# Designing a minibinder against a Mailhella ArsR/SmtB family regulator

An arginine projecting from a helix is the most distinctive residue of this site on a metalloregulator ArsR/SmtB family transcription factor from Mailhella. Nearby lie a patch of leucine, histidine and methionine, and a turn between strands that carries a tyrosine.

Target sequence: MDNAPLYRALADETRRRIVVLLLTHNMCVTALARSLNISESAVSQHLRVLKEACLLSGEKRGYHMHYAVERERLHDLAREIEGMANMEREGGAEGLVRLPMAPLPKRGK

Starting binder, 65 residues: VSEERVERILKKVRERSKEAKELLEDPDLREDVEDYVRFLLEIGYDEDYIIEEVEEMLEDYKKRQ

Structure prediction before any mutation:
Amino acid sequence: MDNAPLYRALADETRRRIVVLLLTHNMCVTALARSLNISESAVSQHLRVLKEACLLSGEKRGYHMHYAVERERLHDLAREIEGMANMEREGGAEGLVRLPMAPLPKRGK
Amino acid sequence: VSEERVERILKKVRERSKEAKELLEDPDLREDVEDYVRFLLEIGYDEDYIIEEVEEMLEDYKKRQ
């Protein structure tokens, strides 16, 4: 699974706070909003972003919410970041790091 | 966090407001409130503060009726 949506979802400080709260407590939208001092509408938008990134699953039923953080997604991200931290320096052509790059534009404009 | 403390707080909320008592008959709302109480107790708020927070949370739910 591609981690790009997860990086984008976790770039926001409020969303990181929401993830931490949900990892440690059951909290409904109203409780999250009060705890974070933001509107319920803002919390709902943050939750949607987290769900679209596949970091959060669950459903809203009346006033009761069951959100679960997808810990495997966090482990996937952690493994990718650890892999980057452990990359070795290139001492020539061997062991080249390949980065996804768009082709250079052609000069014949 | 002791469930006895959670229940004591909810008892006080119900005693202070007939409206809150009626709202807390909904098991889904009661569970949401209990979860919030556990959170606030765990991070160190005193019971008087938590009672007021619950009353405000219930007012928020009531306004959506």

All structures were computed, and every verdict on binding is a prediction drawn from a modeled interface, with nothing measured.

The binder began with two helices against the target. On helix 3, Asp28 and Asp32 met target His64, Tyr36 and Phe39 shared target Met27, and Glu42 reached target His25. On helix 4, Glu53, Glu56 and Asp60 formed salt bridges with that arginine, target Arg34, while Met57, Tyr61 and Arg64 gathered around target Thr30. Mutations refer to the binder, and each variant was made from and compared with the incumbent, the best design up to that point.

## The aromatic side chains of helix 3 and the polar face of helix 4

Y36W/R64H ranked far worse than the starting design. Binder Tyr36 had rested against target Met27, Ala31 and Arg34, and binder Arg64 had supplied a hydrogen bond to target Thr30 and a salt bridge to target Glu40. The variant could not be placed reliably on the target. Tryptophan may have been too broad for its space, and histidine is shorter than arginine and mostly uncharged, but their effects could not be separated.

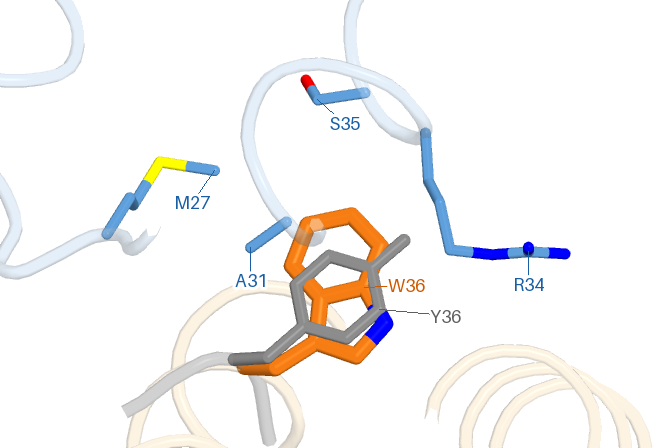
Y36W beside target Met27, Ala31, Arg34 and Ser35, with the old side chain in gray, the new one in orange and target residues in blue. The close-ups each come from a single predicted structure, whose polar contacts are dashed; the text goes by what most predictions agree on, which may be fewer bonds.

D28E/E31R/F39Q/R64W also brought a large predicted loss, and its binding position was uncertain. Binder Phe39 had covered target Leu21, His25 and Met27, a largely nonpolar surface that glutamine would be expected to suit poorly. Tryptophan at binder position 64 could not reproduce the salt bridge to target Glu40. Elsewhere on the binder, Asp28 had touched target His64, and Glu31 had only grazed target His66.

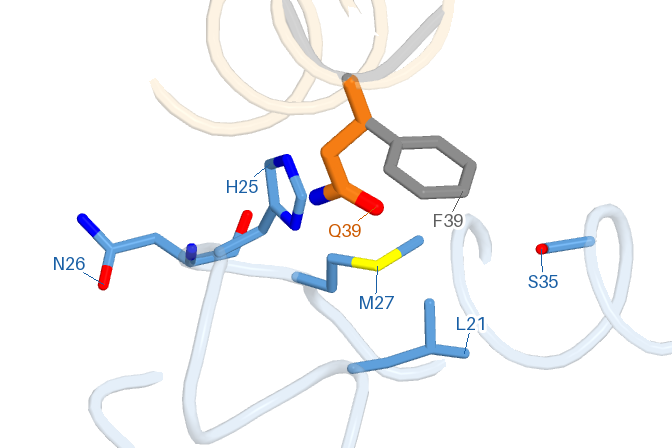
F39Q near target Leu21, His25, Asn26, Met27 and Ser35, with the variant superimposed on the earlier design's pose.

With E56M alone, predicted affinity was much lower. On helix 4, the binder's glutamate had formed a salt bridge with target Arg34, whereas methionine simply lay against that residue. The mutation both removed a charge and put a long, nonpolar side chain in a polar setting. The contacts did not reveal which mattered more.

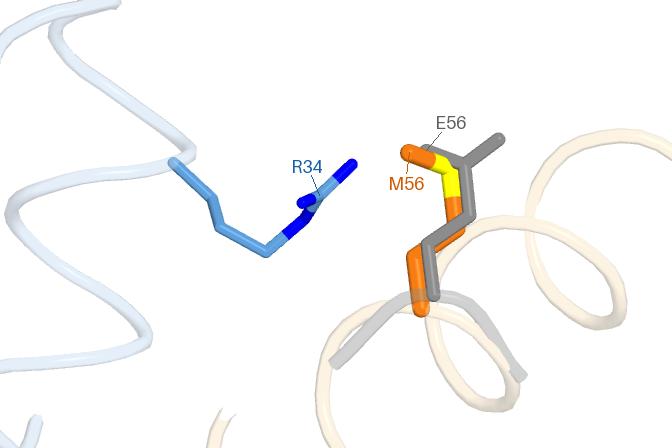
E56M next to target Arg34.

E42Y/E53S was a much poorer predicted binder. It changed polar contacts on both helices: binder Glu42 had hydrogen-bonded to target His25, and binder Glu53 had paired with target Arg34. No dependable arrangement of the complex emerged. A tyrosine ring might crowd the histidine, and a short, neutral serine cannot make a salt bridge, so either mutation could have contributed.

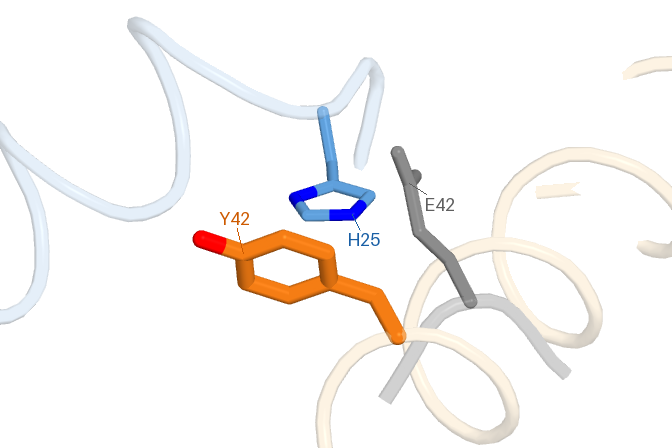
E42Y next to target His25.

Y61I ranked better and became the incumbent. The tyrosine on binder helix 4 had leaned on target Thr30. Isoleucine kept that contact and also reached target Tyr63, although binder Tyr36 lost its contact with target Arg34. A compact, branched hydrocarbon may have fitted beside the threonine more easily than a long ring with a hydroxyl at its tip. As the only mutation, Y61I could be credited with the predicted gain.

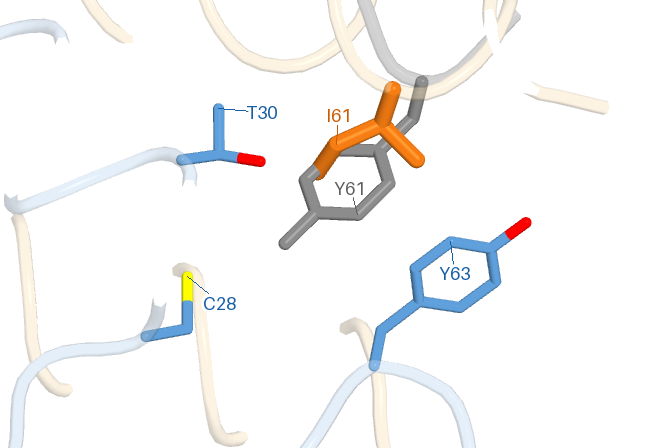
Y61I among target Cys28, Thr30 and Tyr63.

## Helix 3 from the target's strands to its His25 loop

Against the Y61I incumbent, D28T/D32H gave a large predicted loss, with no trustworthy placement on the target. Binder Asp28 had by then only skimmed target Arg61, Tyr63 and His64. Binder Asp32 was more closely engaged, sitting against target Cys28 and His64 and hydrogen-bonding to the latter. Putting a bulkier ring there seemed the likelier disturbance, though the pair did not isolate it.

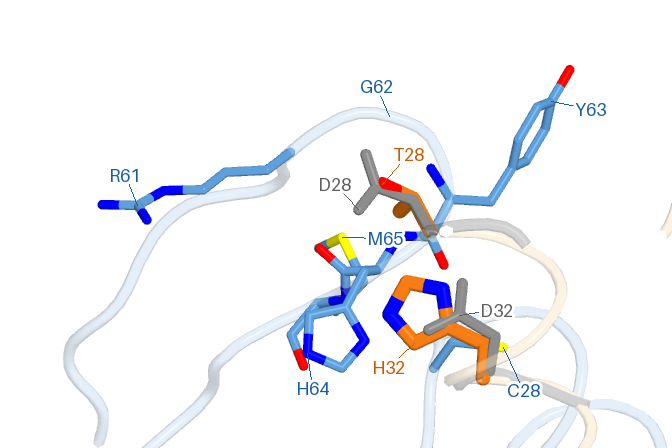
D32H and D28T near target Cys28, Arg61, Gly62, Tyr63, His64 and Met65, with the variant overlaid on the earlier design's pose.

Predicted affinity was also far lower for E31Y/D32H/E42Y/D60Y, whose position on the target remained unresolved. Binder Glu31 had made only glancing contact with target His64, but binder Asp32 and Glu42 had hydrogen-bonded to target His64 and His25, respectively. Binder Asp60 had bridged to target Arg34 while lying near the like charge of target Glu40. Any relief from that repulsion was apparently too small to offset exchanging all these acids for rings.

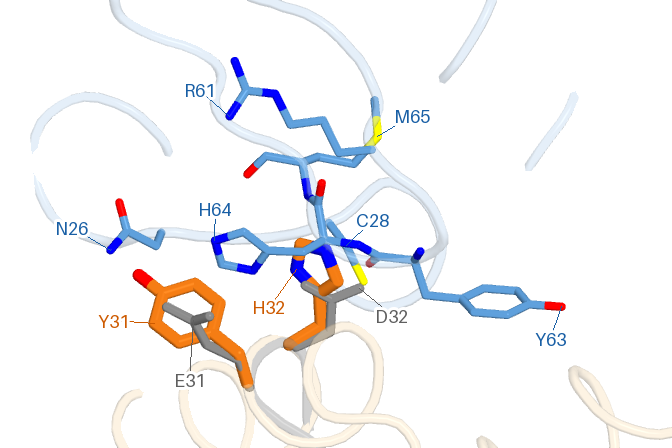
D32H and E31Y near target Asn26, Cys28, Arg61, Tyr63, His64 and Met65, with the variant set onto the earlier design's pose.

D28E/F39L/E56Q/M57I ranked far worse, conservative as each mutation looked. In the incumbent, binder Phe39 had spanned target Leu21, His25, Met27 and Ser35, and binder Met57 had fitted against target Thr30, Ala31 and Arg34. Leucine lacks the flat face of the former, and isoleucine the flexible reach of the latter. The variant also lengthened the peripheral Asp28 and neutralized Glu56 of the binder. Its modeled pose was too uncertain to assign the cause.

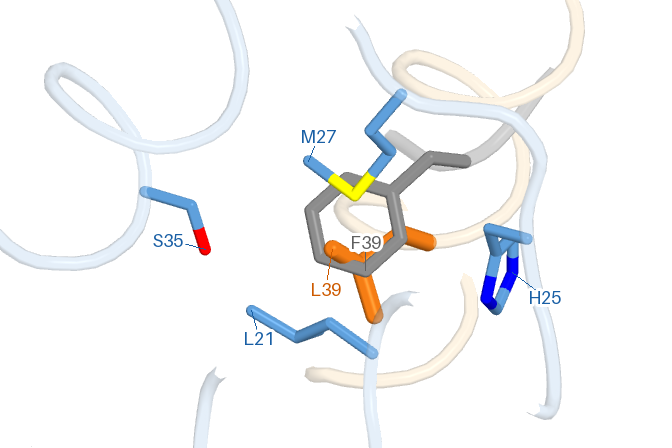
F39L against target Leu21, His25, Met27 and Ser35.

E42R/D60N produced a large predicted loss, and here the new contacts could be read. Binder Arg42 still touched target His25 but lacked the glutamate's hydrogen bond. Binder Asn60 hardly reached target Arg34, giving up the salt bridge along with the unfavorable closeness to target Glu40. Losing polar interactions on both helices plausibly outweighed the removal of that repulsion.

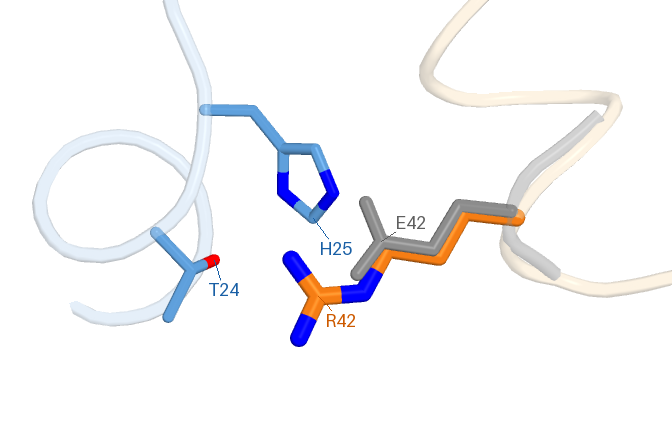
E42R beside target Thr24 and His25.

D28N/F39A was a far poorer predicted binder and settled into no convincing position. The asparagine replaced a binder residue only loosely involved with the target. The alanine removed the whole ring that had covered target Leu21, His25, Met27 and Ser35. Lost nonpolar burial was the more natural explanation, although F39A was not tested alone.

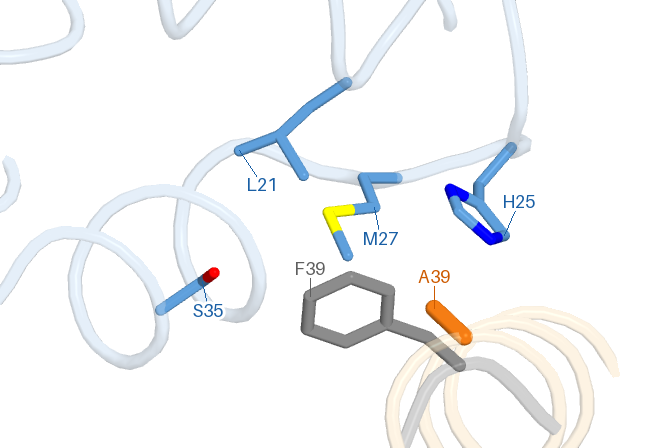
F39A facing target Leu21, His25, Met27 and Ser35.

F39N/E42H likewise ranked far worse, without a credible model of the bound state. These binder positions lie one helical turn apart, and both had contacted target His25. Asparagine put a small polar group where the phenyl ring had been, and histidine changed the shape and charge of the hydrogen-bonding partner. Like the earlier replacements of binder Phe39, the result suggested that the ring was useful without proving it.

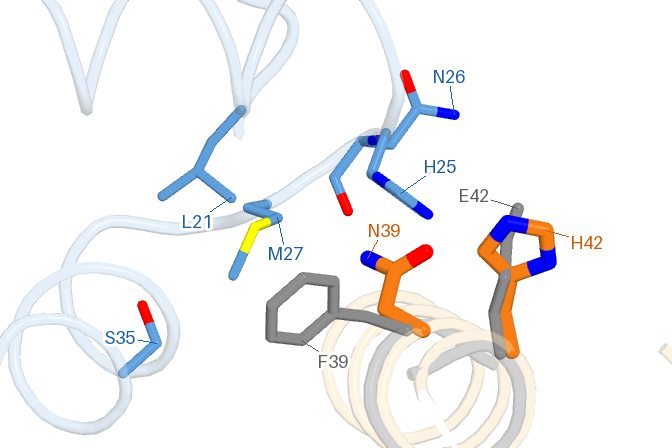
F39N and E42H near target Leu21, His25, Asn26, Met27 and Ser35, with the variant mapped onto the earlier design's pose.

## The surroundings of target Arg34

Y45K/E56G had higher predicted affinity and replaced the incumbent, carrying Y61I along. Binder position 45, in a loop, had no consistent contact with the target before or after. Binder Gly56 gave up the salt bridge and only brushed target Arg34. Binder Glu42 and Arg64 also fitted less closely against target His25 and Glu40, respectively.

The contacts did not explain this predicted gain, and neither mutation was isolated. It did show that the salt bridge from binder position 56 was dispensable in this setting. The earlier predicted loss with methionine may therefore have owed something to its bulk or nonpolar character.

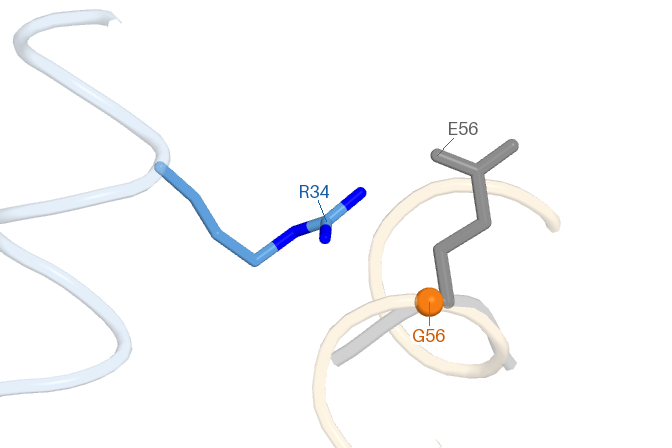
E56G beside target Arg34.

Predicted affinity fell sharply with D28N/Y36L/G56E/M57Y, which could not be positioned with any assurance. In the incumbent, binder Asp28 had touched target His64 and formed a backbone hydrogen bond with it. Binder Tyr36 had lain against target Met27 and Ala31, and binder Met57 against target Thr30 and Arg34. Shrinking one of these central side chains while enlarging the other may have spoiled the fit. Restoring glutamate at binder position 56 did not rescue the combination.

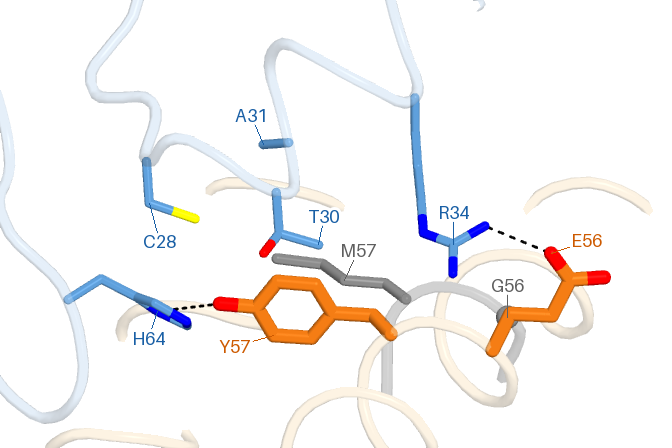
M57Y and G56E near target Cys28, Thr30, Ala31, Arg34 and His64.

## The turn from target Arg61 to His64

E31D left predicted affinity essentially unchanged and was not kept. The glutamate on binder helix 3 had rested against target His64, while the shorter aspartate made only a faint contact with target Arg61. The charge was preserved, and the extra reach of glutamate seemed to matter little at this edge of the interface.

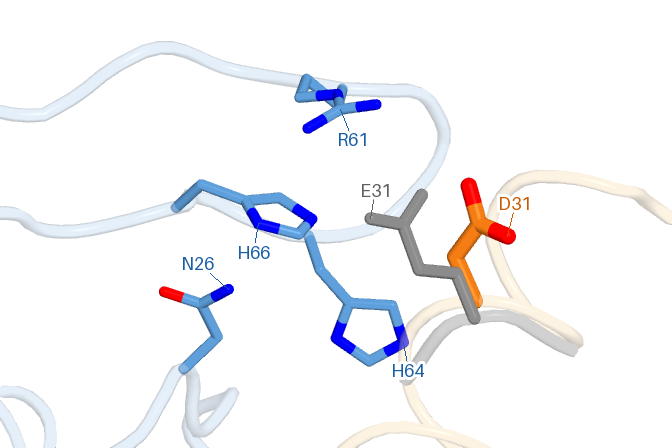
E31D near target Asn26, Arg61, His64 and His66.

V6I/D28Y/L29I/E42S was a better predicted binder, and all its mutations passed into the new incumbent. Where binder Asp28 had engaged only target His64, tyrosine spread across target Arg61, Gly62, Tyr63 and His64, without the former backbone hydrogen bond. A broad ring suits such a surface, since it can lie over exposed backbone and the flat groups of neighboring side chains.

Binder Ile29 came lightly into contact with target Tyr63, binder Ser42 retained the hydrogen bond to target His25, and Ile6 on helix 1 stayed out of the interface. Binder Asp26 gained a hydrogen bond to target Tyr63, while binder Asp32 drew away from target His64. The tyrosine was the most visible change, but the predicted gain belonged to the whole set.

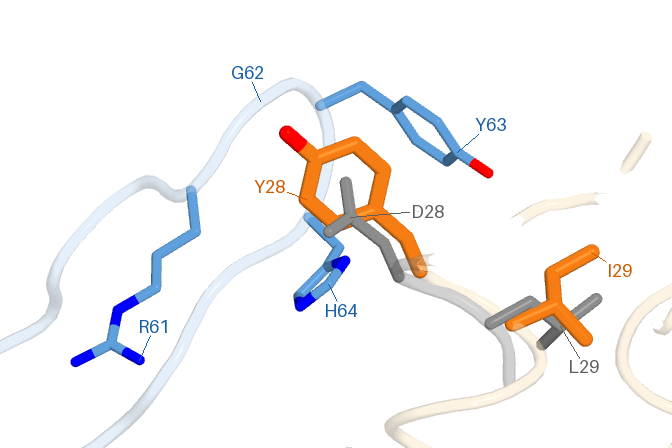
D28Y and L29I along target Arg61, Gly62, Tyr63 and His64.

D26Q/D32S/G56L/I61E ranked far worse. In a binder loop, Gln26 lost the aspartate's hydrogen bond to target Tyr63 and scarcely met the ring. Binder Ser32 kept the contact with target Cys28. Binder Leu56 pressed against target Arg34, replacing the backbone hydrogen bond that glycine had formed in the incumbent, and binder Met57 lost touch with that arginine. This fitted the idea that nonpolar bulk at position 56 was unwelcome. Binder Glu61 exchanged the contact with target Thr30 for a hydrogen bond to target His64, which evidently did not compensate for the other changes.

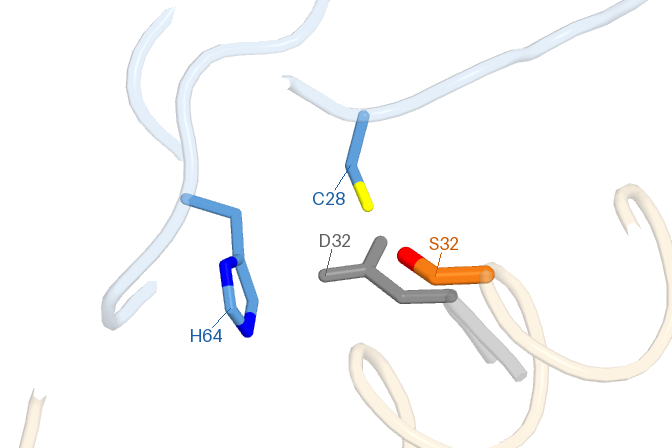
D32S beside target Cys28 and His64.

I29N/K63A ranked about level with the incumbent and was not carried forward. Binder position 29 traded a marginal contact with target Tyr63 for an equally marginal one with target His64. Binder position 63, on helix 4, made no lasting contact as either lysine or alanine. Both appeared to lie outside the main binding surface.

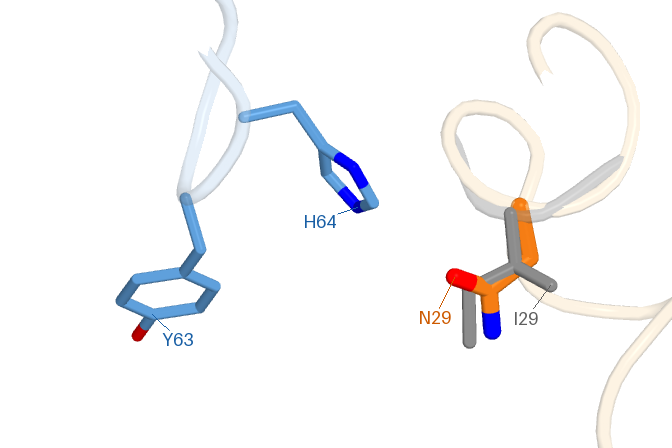
I29N near target Tyr63 and His64.

## The assembled interface

The best design overall combined V6I/D28Y/L29I/E42S/Y45K/E56G/Y61I. It ranked far better than the starting design, and its interface was predicted with confidence.

Final binder: VSEERIERILKKVRERSKEAKELLEDPYIREDVEDYVRFLLSIGKDEDYIIEEVEGMLEDIKKRQ

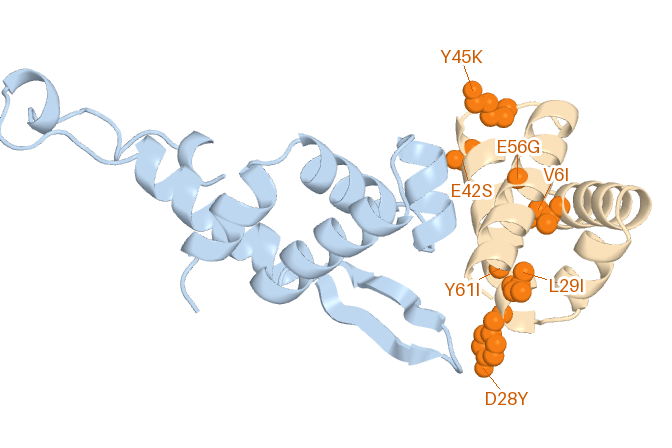
The whole final complex, with the target in pale blue, the binder in pale orange and side chains that differ from the start as orange spheres.

For this target, the predictions favored aromatic side chains along binder helix 3: Tyr28 across the turn from target Arg61 to His64, Tyr36 on target Met27 and Ala31, and Phe39 on target Leu21, His25 and Met27. Small polar binder residues accompanied them, with Asp26 at target Tyr63, Asp32 at target Cys28, Asp35 at target Asn26 and Ser42 hydrogen-bonded to target His25.

On binder helix 4, they favored the acids Glu53 and Asp60 around target Arg34, with glycine leaving room at position 56. Target Thr30 was best served by the binder's flexible Met57, compact Ile61 and long Arg64, which also paired with target Glu40.

The clearest single lessons were to prefer isoleucine to tyrosine at binder position 61 and to avoid methionine at 56. With less certainty, because the mutations came in groups, the predictions argued against replacing the binder's rings at 36 and 39, adding bulk at 32 or 42, changing Met57, or removing the charges at 53, 60 and 64.